Designing a minibinder against a DUF1854 domain-containing protein

The target is a DUF1854 domain-containing protein from Acidobacteriota.

Target sequence: MKLSRKAKRYDDSVLPGEFQGFETFHQTDVELDGTLDGFLRREDNGVQLGEMVLERHAPKKLSFAKLKTKAEQLSEQVNYLRERLEIVDHDRRGMYIQLRSLPPYKDDTQIQFNEISIGKNKIVVKRIAFYRKDEVKQQVPLQLSELELKRLLFDIRQAIA

Starting binder sequence: MSRDPRDIFYEDTEEEVARGLREYLEDEGIDTEGLSLEELIEKLAELRPVTARVLYRKVIEER

Structure prediction before any mutation:
């Protein structure tokens, strides 16, 4: 039997090298019976978010139709990032929906986009760079103001509440 | 090489989009010889209908 589903997800010593100097965070959420885990680096004028996962452990039945509605609402509510989010895929095996930035950030060498995956009991937020020359994908920080981070946390929490 | 079809949204030209679609579809076992861009997107829709709709909008409707 599991003793706790609320164990810390990340360890500072094992973060990818791209996130050197980032600090992990782990918070419990009483209303969701869940956890918020991630890693970030705070700066004088904002936050670099590496990745975060909000997980719900409280029992809840959720149809795929309701999941679609929540994904649509989230894509509309998260309107303060530099790139707008759209629903781009339904993952048939995992019963989750993926949002991505469209249009993305784009320059001569790379494309960057935010990616939010919304499942029945879990939301994952990260940012990805695609380097065209090498055709390599790499996870990169999502730059946010403190206010934007607070809004994002509120919005993803609403989506799985 | 397996290519994520969601990355194809970000290609600059129709030629790049078509190449990416052929790579993905052939990795999935679908013959793409002779298919037009629109036919490639239709084949994608058989596997990933939401992704194909987004790609059609971006590449065909927003030409």
């Amino acid at each position: 039997m599991k003793l706790s589903r609320k164990a810390k997800r990340y360890d500072d010593s094992v973060l990818p090298g791209e996130f050197q100097g980032f600090e992990t965070f782990h918070q419990t959420d009483v209303e969701l019976d869940g956890t918020l885990d991630g890693f970030l680096r705070r700066e004088d004028n904002g936050v670099q978010l590496g990745e975060m996962v909000l997980e719900r452990h409280a029992p809840k039945k959720l149809s795929f139709a309701k999941l679609k509605t929540k994904a649509e609402q989230l894509s509309e509510q998260v309107n303060y990032l530099r790139e707008r989010l759209e629903i781009v895929d339904h993952d048939r095996r995992g019963m989750y929906i993926q949002l991505r930035s469209l249009p993305p950030y784009k320059d001569d060498t790379q494309i960057q986009f935010n990616e939010i995956s919304i499942g029945k009991n879990k939301i994952v937020v990260k940012r990805i760079a695609f380097y065209r020359k090498d055709e390599v994908k790499q996870q990169v920080p999502l730059q946010l103001s403190e206010l934007e981070l607070k809004r994002l946390l509120f919005d993803i929490r609403q989506a799985i509440a | 090489m397996s290519r994520d079809p969601r990355d194809i949204f970000y290609e600059d030209t129709e030629e790049e989009v078509a190449r990416g679609l052929r790579e993905y579809l052939e990795d999935e076992g679908i013959d793409t010889e002779g298919l037009s861009l629109e036919e490639l997107i239709e084949k994608l829709a058989e596997l990933r209908p939401v992704t194909a709709r987004v790609l059609y909008r971006k590449v065909i409707e927003e030409r």

All structures and binding outcomes described here are computational predictions, and none has been measured.

The first candidate combines D7K, Y10D and D12W, and is a far poorer predicted binder than the starting design. Originally, binder D7 forms salt bridges with target R100 and K137, and D12 with target K106 and R132. Binder Y10 lies against target L102, P104, I111 and F113 and hydrogen-bonds to the backbone of S101. The candidate cannot be placed reliably, plausibly because it removes both acids and puts a charge in a hydrophobic patch. The starting design remains the parent sequence.

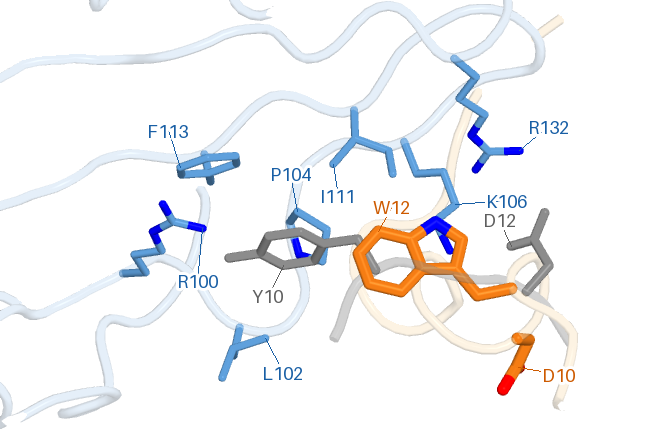
Y10D and D12W are overlaid on the earlier pose near target L102, K106, F113 and R132, with old side chains gray, new ones orange and target residues blue. Here and below, any dashes link polar atoms that lie close in one sampled model; the description keeps to bonds found in a majority of the models.

M1V leaves predicted affinity essentially unchanged. Neither methionine nor valine makes a lasting target contact from the binder's N-terminal loop, and the substitution is not kept.

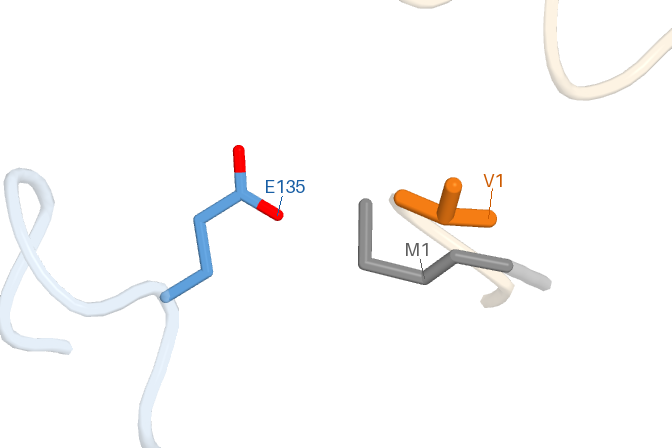
M1V is shown with target E135.

Together, F9S and I60V are predicted to weaken binding. F9, in the binder's first helix, rests against target V88 and L102, whereas I60 in its fourth helix has no persistent partner. No dependable binding mode emerges. Replacing a hydrophobic ring with a small polar group is the likelier cause, and both substitutions are dropped.

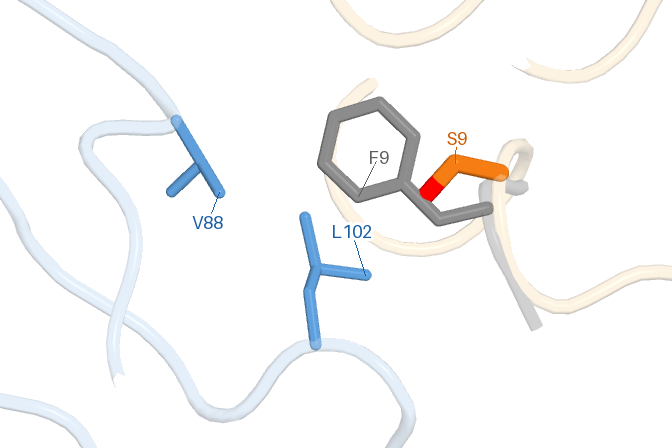
F9S is shown beside target V88 and L102.

With R6D and D12Y, predicted affinity falls sharply. Binder R6, in the first helix, contacts target V88, forms a salt bridge with D89 and hydrogen-bonds to Q98. An aspartate here could repel target D89, while tyrosine at binder position 12 cannot form that loop's salt bridges. Either may contribute, but the candidate's placement is uncertain. The parent sequence stands.

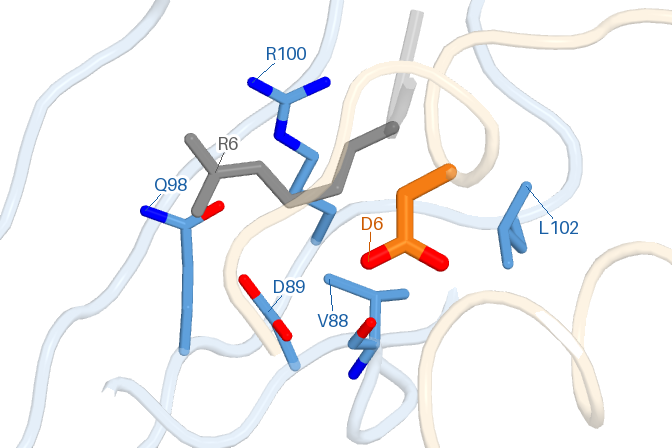
R6D is overlaid on the earlier pose near target V88, D89, Q98 and R100.

The candidate carrying F9V, D12Y and R57K is predicted to bind worse and is set aside. Valine offers less surface to target V88 and L102, tyrosine removes the charge facing target K106 and R132, and lysine alters the fourth-helix partner of target E86. Without a reliable model of the complex, the loss cannot be apportioned.

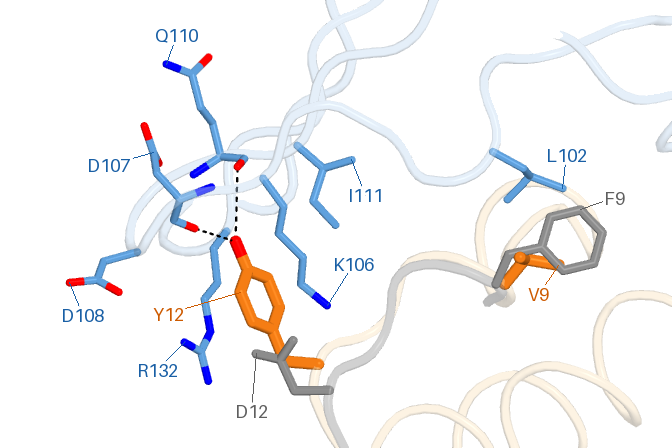
D12Y and F9V are shown with target L102, K106, I111 and R132.

Pairing F9L with Y10L gives a better predicted binder. Binder L9 keeps the contact with target V88 but loses L102. Binder L10 still meets target P104, I111 and F113, loses L102, and trades the hydrogen bond to S101 for a backbone hydrogen bond to K106. Both positions stay hydrophobic, although the contacts do not explain the gain. This candidate becomes the parent sequence.

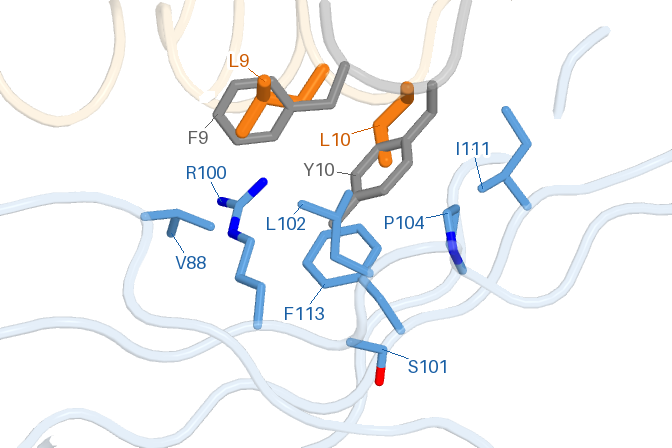
F9L and Y10L are shown among target V88, L102, P104, I111 and F113.

L9Y is predicted to weaken binding greatly. The binder's leucine sits against target V88, whereas the tyrosine candidate finds no convincing position. Since phenylalanine was accommodated in the starting design, the added hydroxyl may be too polar or too long for the site. Leucine stays.

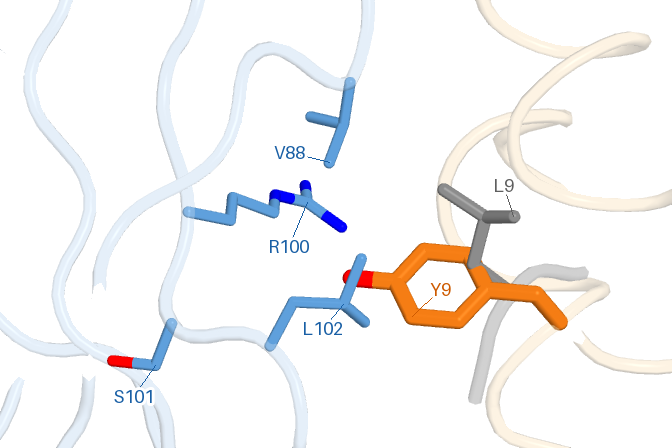
L9Y is shown near target V88, R100, S101 and L102.

With E11Y, V54I and K58L, the modelled interface improves. Binder E11 only grazed target K106, but Y11 lies against target F130 and E135 and hydrogen-bonds to the latter. In the binder's fourth helix, I54 settles onto target V88, which valine scarcely reached, while L58 makes less contact with target L102 than lysine did. Binder R19 also gains a salt bridge with target E135, and L10 exchanges target P104 and K106 for F130. Added hydrophobic packing may account for the gain, and all three substitutions enter the parent sequence.

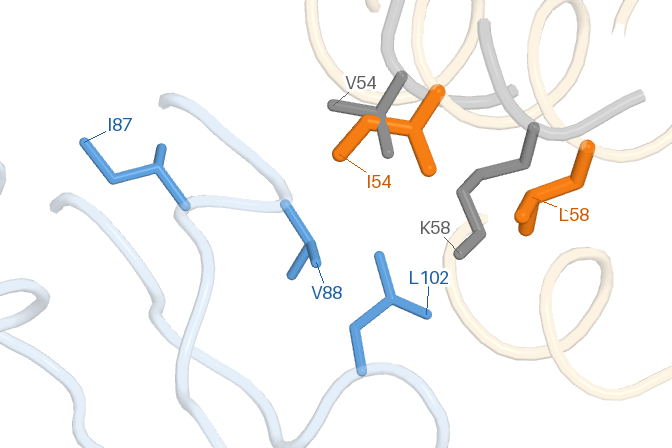
V54I and K58L are shown with target I87, V88 and L102.

V50P lowers predicted affinity and is discarded. Proline touches the same stretch of target strand as valine, I87 to H90, but neighboring binder T51 loses its hydrogen bond to target D89. Proline's constrained backbone may disturb this part of the fourth helix.

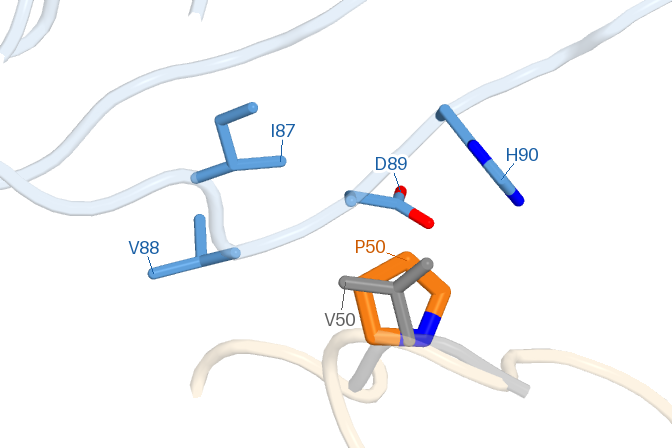
V50P is shown against target I87, V88, D89 and H90.

The combination of D12Q, R19N and L58V makes a poorer predicted binder. Binder Q12 still touches target R132, but the salt bridges to K106 and R132 are gone. Binder N19 loses the bridge to target E135, V58 loses a marginal contact with target L102, and Y11 leaves target F130 and E135. Lost charge pairing is a reasonable explanation, and none of the three is retained.

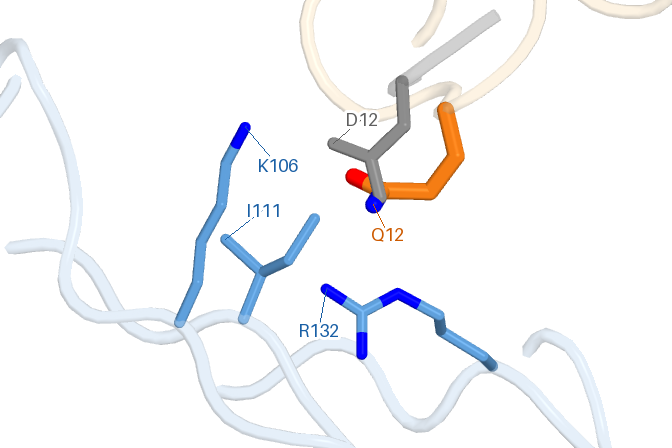
D12Q is shown with target K106, I111 and R132.

With D7L, the modelled interface deteriorates markedly. Leucine contacts target F130 and K137 but cannot reproduce the aspartate's salt bridges to R100 and K137, and binder Y11 loses its hydrogen bond to target E135. In this parent sequence, nonpolar contact apparently fails to compensate, so D7 stays.

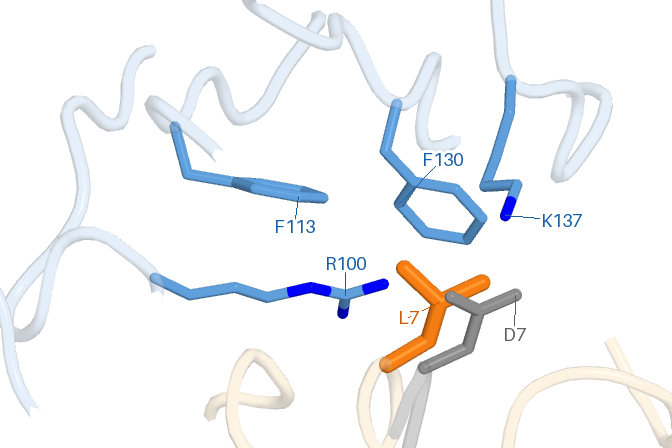
D7L is shown among target R100, F113, F130 and K137.

The T51Y candidate is predicted to bind about as well as the parent sequence. The binder's threonine hydrogen-bonds to target D89 and the backbone of V88, whereas tyrosine simply leans on D89. Binder R6 gains interactions with target D91 and Q98, while Y11 loses target F130 and E135. These shifts may cancel, and threonine is kept.

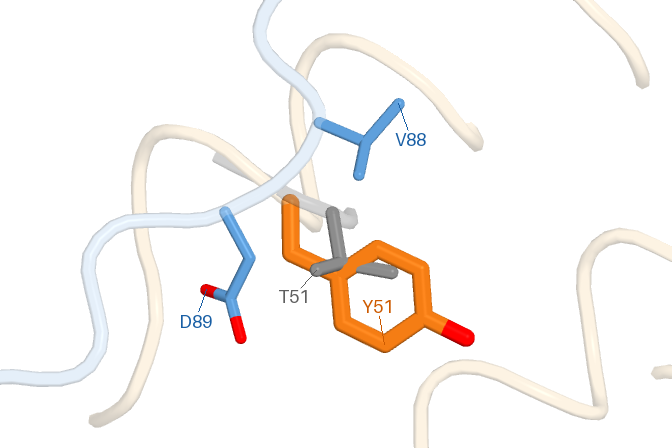
T51Y is shown beside target V88 and D89.

Predicted affinity falls when Y11F, R19K and L47Y are made together. Binder F11 keeps target F130 but loses E135, and K19, although still positive, does not maintain the second helix's salt bridge to that glutamate. Binder position 47 has no consistent target contact before or after. Disengagement from target E135 may be responsible, and the parent sequence is unchanged.

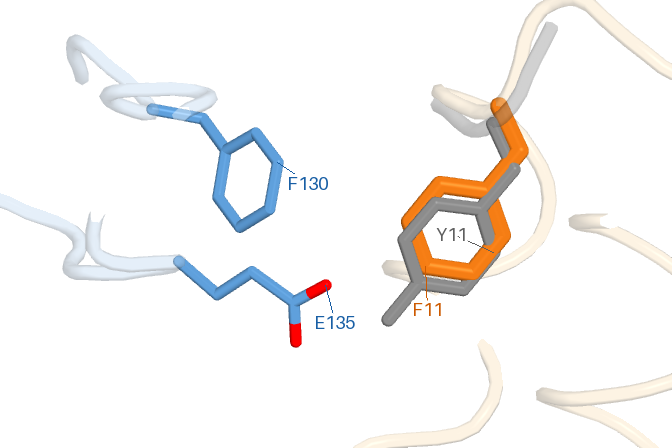
Y11F is shown with target F130 and E135.

L10F with D12P yields a much poorer predicted binder, which is not pursued. Binder F10 leaves target F130 but reaches R100, L102 and P104 as well as I111 and F113. Binder P12 touches target R132 without forming either of the aspartate's salt bridges, and Y11 and T51 lose hydrogen bonds to target E135 and D89, respectively. A stiffer, uncharged residue in the loop could outweigh the ring's broader contact, although the two effects are not separated.

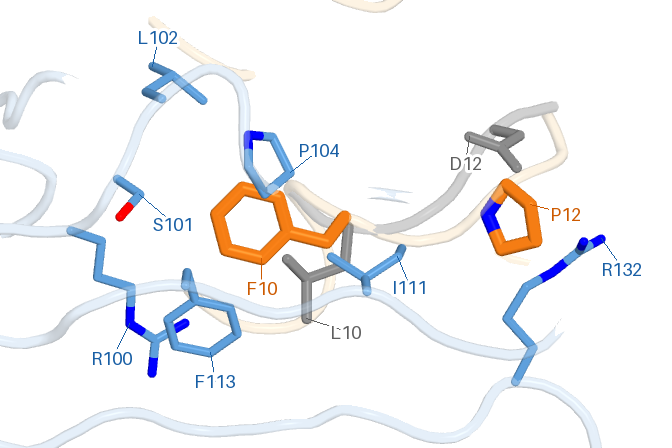
L10F and D12P are shown with target L102, P104, I111, F113 and R132.

Y11F alone makes no appreciable difference to predicted binding and is not adopted. The ring still lies against target F130 and E135 without the hydrogen bond, and binder R3 picks up a salt bridge to target E135. The hydroxyl thus seems dispensable, suggesting that the earlier loss with Y11F involved R19K, L47Y or the combination.

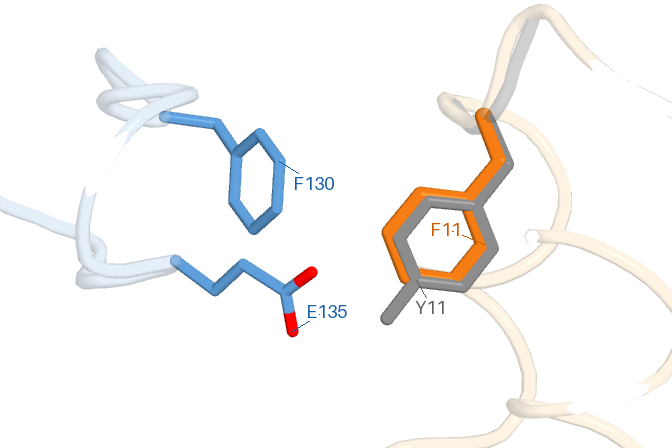
The single substitution Y11F is shown beside target F130 and E135.

L10Y is predicted to strengthen binding. Leucine contacted target I111, F113 and F130, whereas the restored tyrosine spans R100, L102, P104, I111 and F113 and hydrogen-bonds to the backbone of S101. Binder L58 also closes onto target L102. A ring with a polar tip appears to suit this largely hydrophobic patch with its accessible backbone. The result hints that F9L drove the gain when paired with Y10L, though the surrounding sequence has since changed. This candidate becomes the parent sequence.

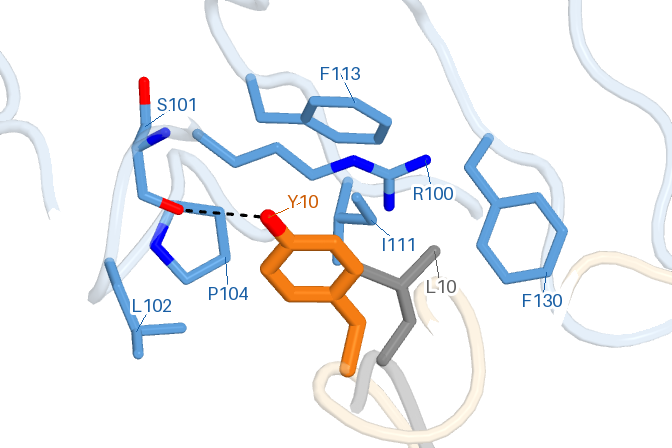
L10Y is shown among target S101, L102, P104, I111 and F113.

In this parent sequence, D7L leaves predicted affinity about level. The salt bridges to target R100 and K137 disappear again, but leucine now touches F113 as well as F130 and K137, and binder Y10 gains a backbone hydrogen bond to target K106. Tyrosine at binder position 10 may support packing that offsets the lost charge, showing how a substitution's cost can depend on its neighbors. D7 is retained.

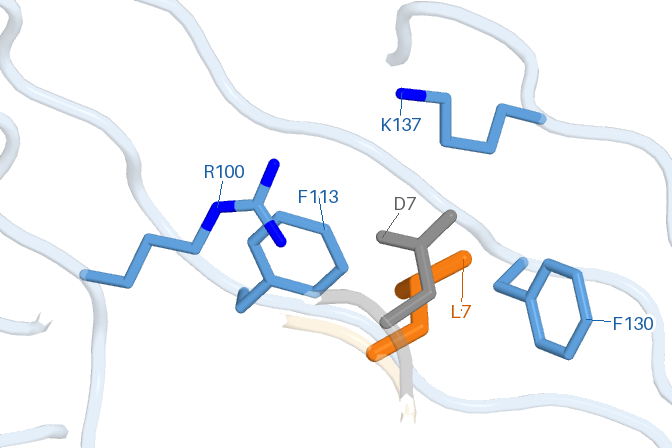
D7L is shown with target R100, F113, F130 and K137.

The best design overall is the L10Y candidate, a far better predicted binder than the start. Because position 10 has returned to tyrosine, its net substitutions are F9L, E11Y, V54I and K58L.

Final binder sequence: MSRDPRDILYYDTEEEVARGLREYLEDEGIDTEGLSLEELIEKLAELRPVTARILYRLVIEER

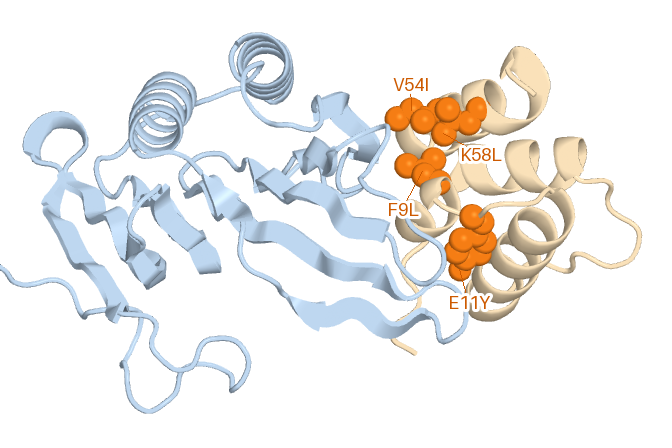
The final complex shows the target in pale blue and the binder in pale orange, with side chains that differ from the start as orange spheres.

The predictions favor a hydrophobic center bordered by complementary charges. At the center, they favor tyrosine at binder position 10, covering target L102, P104, I111 and F113 and reaching the backbone of S101, and leucine at position 9 against target V88. An aromatic ring at binder position 11, with or without a hydroxyl, meets target F130. From the fourth helix, binder V50 and I54 cover the target strand around V88, and L58 meets target L102, although the benefits of positions 11, 54 and 58 are seen only as a group.

Around this center, the modelled interface pairs binder acids D4 and D7 with target R100 and K137, and D12 with target K106 and R132. Binder arginines R6 and R48 face target D89, and R57 faces target E86. Leucine is tolerated at binder position 7 alongside Y10, but not alongside L10. The predictions disfavor tyrosine at binder position 9 and proline at 50. On the less direct evidence of combined substitutions, they also argue against shrinking position 9 to serine or valine, placing an acid at 6 or 10, and removing the charge at 12.